Target, a DUF2188 domain-containing protein: MGKNQHVTPHPSGGWQVKGEGNQKATKVTDTKQEAIDIARQIAKNQGSELIIHGKDGKIQSKDSHGNDPFPPKG

Starting nanobody: QVQLVESGGGLVQAGGSLRLSCAASGSIDYILAAGWYRQAPGKERELVAAISFSERTNYADSVKGRFTISRDNAKNTVYLQMNSLKPEDTAVYYCNFVIYNDDVPPYEPGNYWGKGTPVTVSS

Computed backbone of the complex, before any changes:
């Protein structure tokens, strides 16, 4: 099992993709969506989770074994 | 703000296909989730298909195997490919986006709806 992938704000601006517990970002991007796309592919390839943070550091979205947030049912 | 534009609806014969599109414009950091709903006259609006930020999908039982939802994140667009259409699929179809914009406190998702696109399936 690979490390869970986090999308967080980068200290110098933009967004970063970072494996849980790693000190160094795997990738830094200008847009949040780009970071999410990269992190999603890494997590999918490793069978790990994707965790998206806001600028305040709080978790906004987490891929928890297929229990992703969806729009309301009907 | 965010605006949604739906397209691709219309009149089609039973057994035919249509592809609905819904493009979002405006201030968008990412699309948390998107979906297609439909409402036939005299009925409640029902979820047809949904796709998450991790691209997991969910379908109503009545459309499984016939409809496919997909998203193009670079274009902030969501698609519904509708195959093997039946008269029972006749409805107004609405797209829904749940969108984050981290520049606007309190940093909660916004819930946005399209105006609806009519789909009529004739027998």

The site on the target spans a helix (K32, Q33, I36, D37, R40), strand residues (W15, L50, I52, Q60 to K62) and loops (G54 to D56, D63, H65, G66, F70 to G74). Numbering is sequential along each chain, not by an antibody scheme. All structures and binding effects here are computed, and none is measured. Each variant is made from and compared with the template, the best design so far. Mutations are always in the binder.

Framework-adjacent N58, in CDR2, rests against target F70. What does N58->W do?

Result: Predicted affinity is about the same, and the starting design remains the template. Tryptophan also lies against target F70, while binder Y37 loses touch with target G74. The larger ring finds no new partner, which may explain the lack of gain.

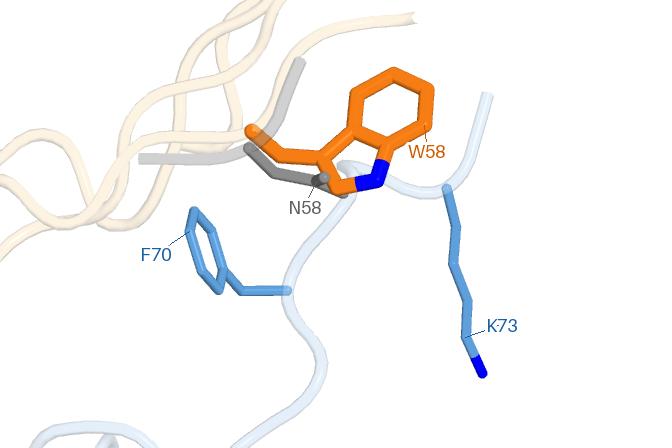
N58->W beside target F70 and K73, with the old side chain in gray, the new one in orange and target residues in blue. Here and below, any dashes link polar atoms that lie close in one sampled model; only those that persist from model to model count as bonds in the text.

Binder Y30, in CDR1, packs against target K32, I36 and I52 and hydrogen bonds to target Q60 and S61. How does Y30->R fare?

Result: The variant is a poorer predicted binder and is dropped. It has no reliable pose, so its contacts are unknown. Plausibly, a flexible cation is a poor substitute for a ring lying among hydrophobic side chains and next to a lysine.

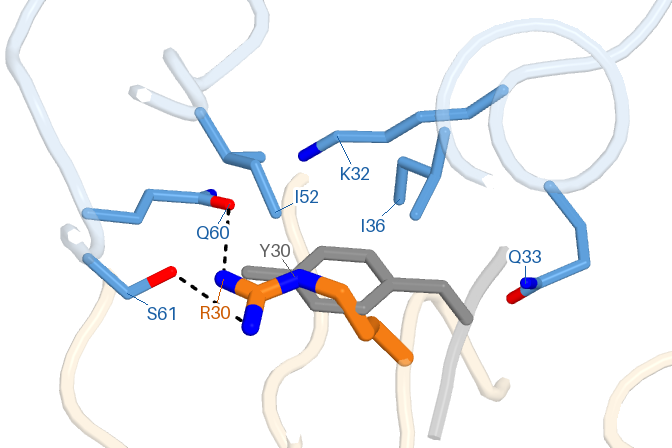
Y30->R with target K32, Q33, I36, I52, Q60 and S61.

In CDR3, D102 sits against target W15, K32 and K55, forming a salt bridge with K32 and a hydrogen bond with Q60. What follows from D102->V?

Result: Predicted affinity falls, and the template stands. The complex cannot be modelled with confidence. Valine can form neither the salt bridge nor a side-chain hydrogen bond, a likely cost between two target lysines.

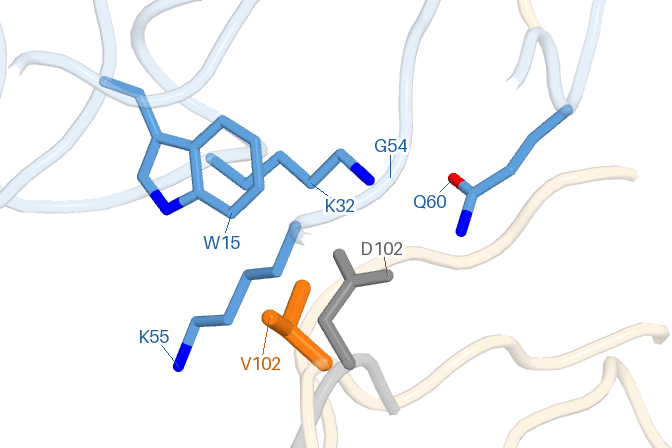
D102->V, laid onto the template's pose, with target W15, K32, G54, K55 and Q60.

L32, in the binder's CDR1, leans on target P69. What is the effect of L32->D?

Result: This mutation is expected to enhance affinity greatly, and the variant becomes the template. The aspartate hydrogen bonds to target S61. Other contacts shift too: binder Y30 packs against target Q60, binder S54 hydrogen bonds to target D63, and binder Y107 reaches target K55, while binder Y37 lets go of target P71 and P72. A polar anchor on the strand seems worth more than leucine's contact with the loop, though the wider rearrangement may contribute.

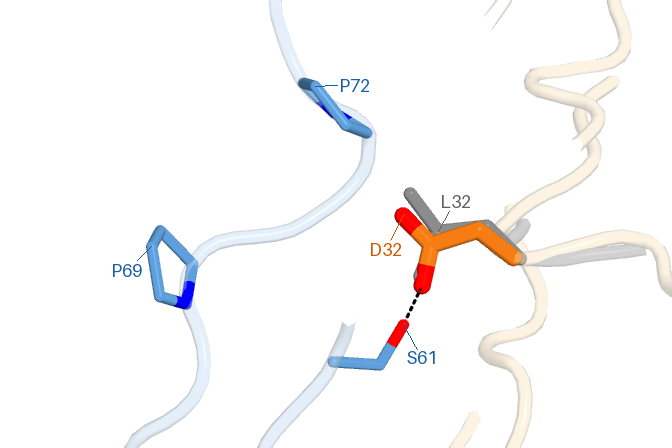
L32->D with target S61, P69 and P72.

Y107 of CDR3 now lies against target K55 and D56, and its backbone hydrogen bonds to target Q60. What happens with Y107->G?

Result: The change is predicted to be neutral and is not kept. Glycine holds no persistent contact with the target, while binder Y37 regains target P71. Either the tyrosine adds little or the regained contact offsets its loss.

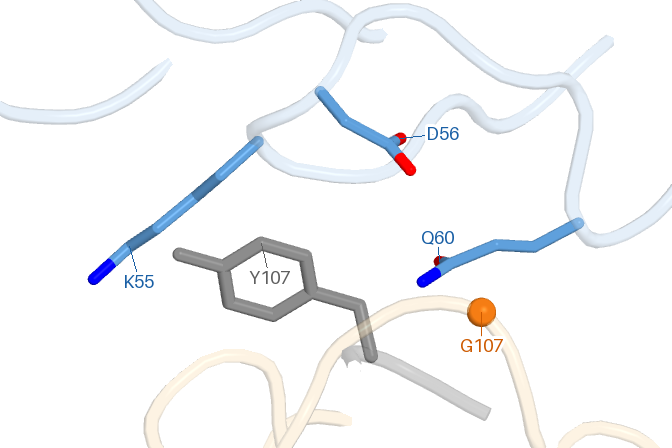
Y107->G with target K55, D56 and Q60.

Binder A50, in CDR2, touches target F70 and P71. How does A50->S compare?

Result: Predicted affinity hardly moves, so alanine stays. Serine keeps target P71 but loses F70. Elsewhere, binder Y37 recovers its hydrogen bond to the backbone of target P72, and binder S54 loses its bond to target D63. Such small gains and losses may cancel.

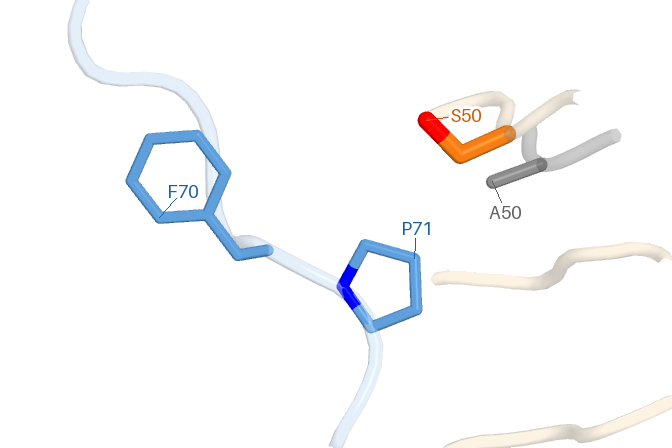
A50->S with target F70 and P71.

F53, in the binder's CDR2, packs against target L50, I52, S61, K62 and D63. What does F53->L do to the interface?

Result: It is expected to hurt badly, and phenylalanine is retained. Leucine touches target I36, I52 and D63, with a backbone hydrogen bond to D63, but no longer reaches L50, S61 or K62. Binder Y30 also loses its hydrogen bond to target S61, and binder E55 its salt bridge with target R40. The broad ring probably fills this patch of strand and steadies its neighbours in a way leucine cannot.

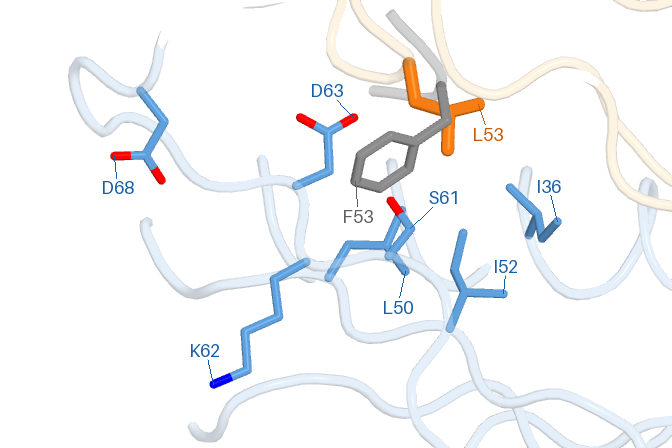
F53->L with target I36, L50, I52, S61, K62, D63 and D68.

Binder D102 still pairs with target K32, bonds to Q60 and touches W15 and K55. What about D102->T?

Result: Predicted affinity falls sharply, no trustworthy pose emerges, and the template is unchanged. Threonine can hydrogen bond but, like valine, is uncharged and branched near the backbone. Together the two variants suggest a need for aspartate's charge, its shape, or both.

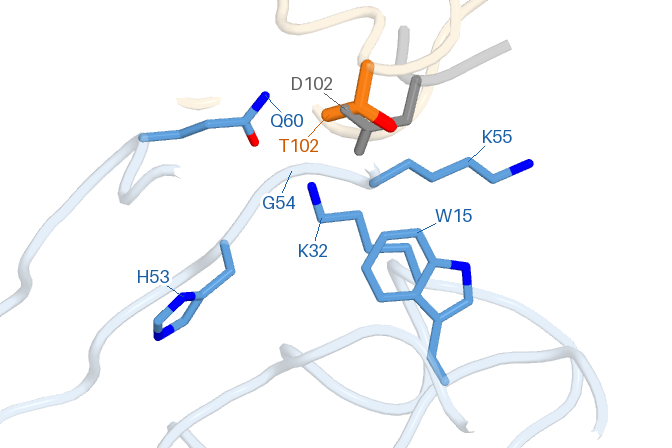
D102->T with target W15, K32, H53, G54, K55 and Q60.

V98, in CDR3, only grazes target P72. What comes of V98->F?

Result: The variant is neither a better nor a poorer predicted binder, and is set aside. Phenylalanine does pack against target P72, but added contact at this spot apparently counts for little.

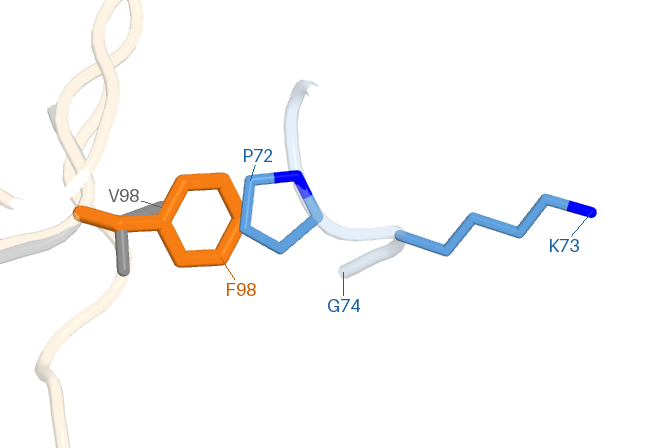
V98->F with target P72, K73 and G74.

In the template, binder A33 of CDR1 just brushes target P72. How does A33->I fare?

Result: The mutation is predicted to be beneficial and joins L32->D in the template. Isoleucine packs against target F70 and P71. Binder D102 gains a hydrogen bond to the backbone of target K55, while binder A50 loses target P71 and binder Y107 its bond to target Q60. The larger hydrophobic side chain likely fills space against the loop's nonpolar rings that alanine left open.

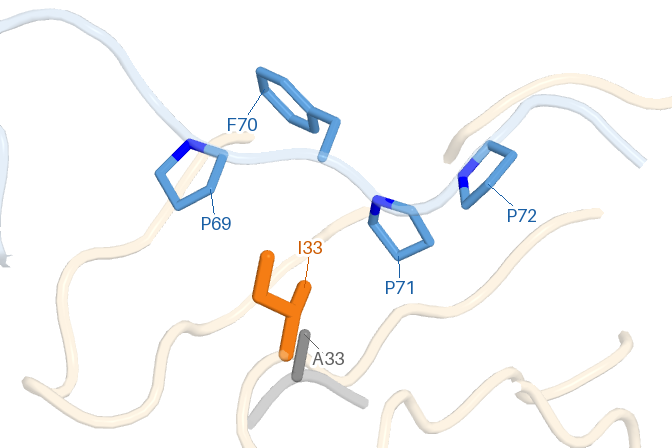
A33->I with target P69, F70, P71 and P72.

In CDR2, binder S52 now has no lasting target contact, and binder N58 touches target D68 and F70. What do S52->N and N58->W do together?

Result: The pair leaves predicted affinity roughly level and is not adopted. The asparagine reaches target F70, and the tryptophan covers F70 and P71. As before, a larger side chain at binder position 58 brings no evident benefit.

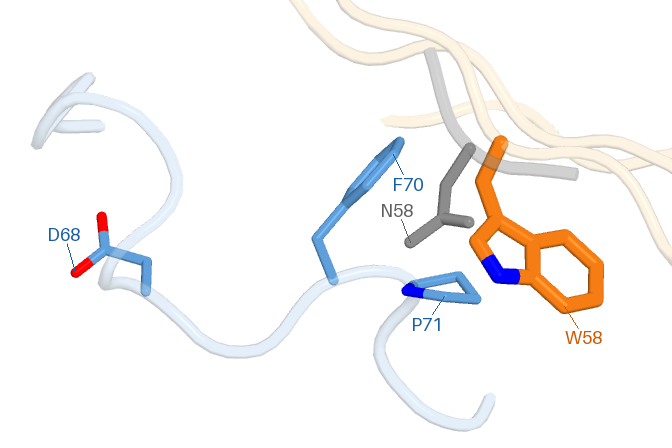
N58->W, from the double variant, with target D68, F70 and P71.

Binder S54, in CDR2, touches target D63. Y100, in CDR3, packs against target Q60 and hydrogen bonds to its backbone. What is the effect of S54->N with Y100->M?

Result: The combination is expected to reduce affinity greatly and is discarded. The asparagine touches target L50 and hydrogen bonds to D63. Methionine stays against target Q60 without the hydrogen bond, and binder D102 no longer packs against target K32. Losing the tyrosine hydroxyl is a plausible cause, but neither mutation is tested alone.

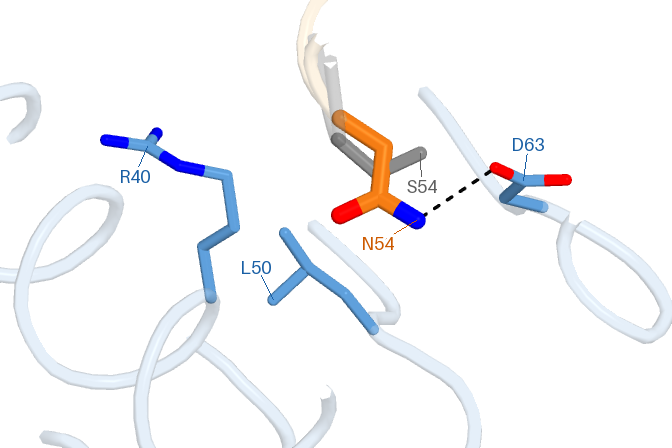
S54->N, from the double variant, with target R40, L50 and D63.

Binder Y30 contacts target K32, I36 and I52 and bonds to Q60 and S61, while binder S54 sits against target D63. What follows from Y30->W with S54->D?

Result: This is a much poorer predicted binder, with no dependable pose, so the template holds. Tryptophan is bulkier and lacks the hydroxyl, and the new aspartate could repel target D63. Either or both might be responsible.

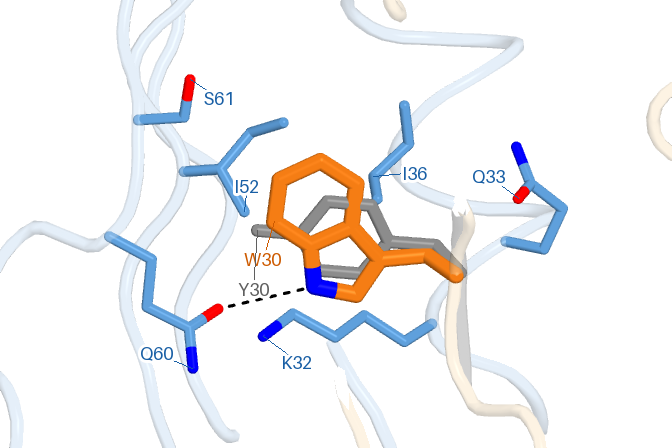
Y30->W, from the double variant, with target K32, Q33, I36, I52, Q60 and S61.

Binder S52 remains without a steady partner on the target. What does S52->N do alone?

Result: It is expected neither to help nor to hurt, and the template keeps serine. Asparagine only skims target D68, and binder Y37 picks up target G74. These contacts seem too marginal to matter.

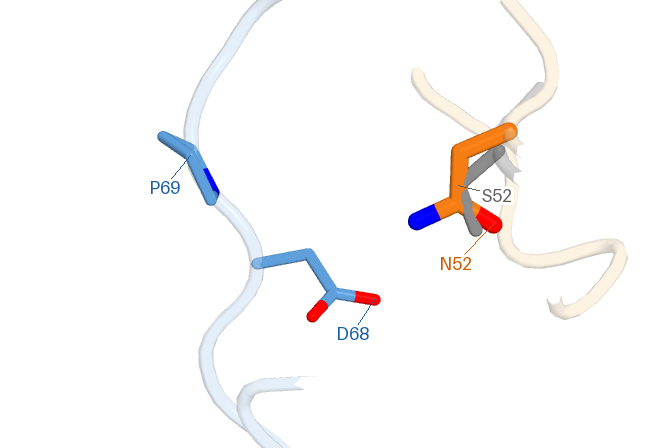
S52->N with target D68 and P69.

D29, in the binder's CDR1, rests against target K32, and binder S52 makes no stable contact. How does D29->S with S52->N compare?

Result: Predicted affinity rises, and both mutations enter the template. Serine still touches target K32, and asparagine packs against target F70. Binder A50 regains target P71, binder R56 reaches target F70, and binder Y107 recovers its backbone bond to target Q60. Since S52->N alone is predicted to be neutral, the gain probably comes from D29->S or from the pairing. The aspartate had no salt bridge to lose, but the contacts do not explain why serine would be preferable.

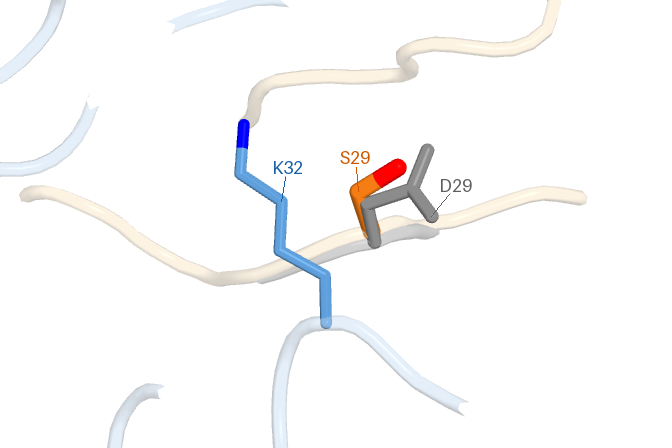
D29->S, from the double variant, with target K32.

Binder Y30 keeps its packing against target K32, I36 and I52 and its bonds to Q60 and S61. Binder E55, in CDR2, forms a salt bridge with target R40. What happens with Y30->W and E55->Q?

Result: The pair is predicted to be strongly deleterious and is not kept. No pose can be assigned with confidence. Both variants carrying Y30->W fare badly, which casts suspicion on tryptophan, but glutamine also gives up the charge that pairs with target R40, so the cause stays unresolved.

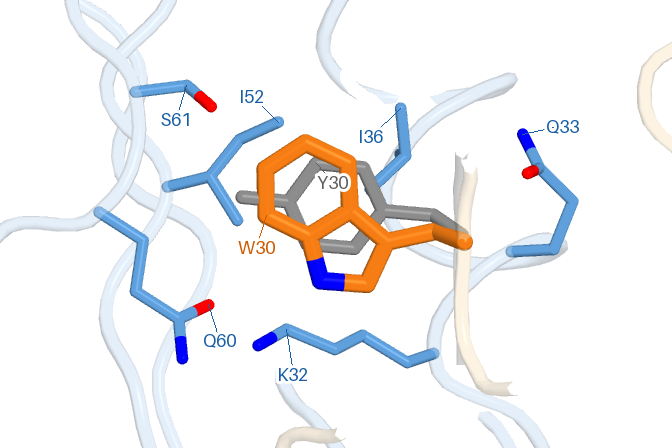
Y30->W, from the double variant laid onto the template's pose, with target K32, Q33, I36, I52, Q60 and S61.

The best design overall carries D29->S, L32->D, A33->I and S52->N. It is a far better predicted binder than the start, and its interface is modelled with confidence.

Its sequence: QVQLVESGGGLVQAGGSLRLSCAASGSISYIDIAGWYRQAPGKERELVAAINFSERTNYADSVKGRFTISRDNAKNTVYLQMNSLKPEDTAVYYCNFVIYNDDVPPYEPGNYWGKGTPVTVSS

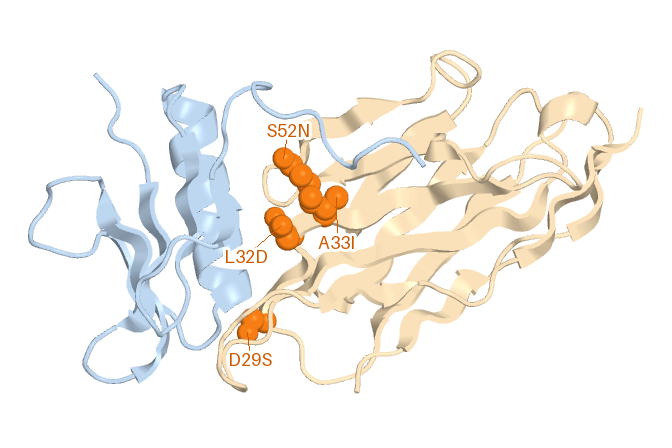
The final complex, with the target in pale blue, the binder in pale orange and the side chains that differ from the start as orange spheres.

For this target, the predictions favor aromatic side chains on the strand and helix surface, supported by well-placed acids. Binder position 30 does best with tyrosine, which packs against target I36 and I52 while bonding to Q60 and S61, and position 53 with phenylalanine over target L50 and I52. Aspartate is favored at binder position 102, between target K32 and K55, and at position 32, bonded to target S61. Isoleucine at binder position 33 suits target F70 and P71. Serine at 29 and asparagine at 52 are favored as a pair. Binder Y100 and E55, which bond to target Q60 and R40, look worth keeping, although each is changed only alongside another mutation.

The predictions argue against arginine at binder position 30, and less certainly tryptophan, against leucine at 53, and against valine or threonine at 102. Extra bulk at 58 or 98, serine at 50 and removal of the side chain at 107 make little predicted difference, so more contact does not by itself mean higher predicted affinity.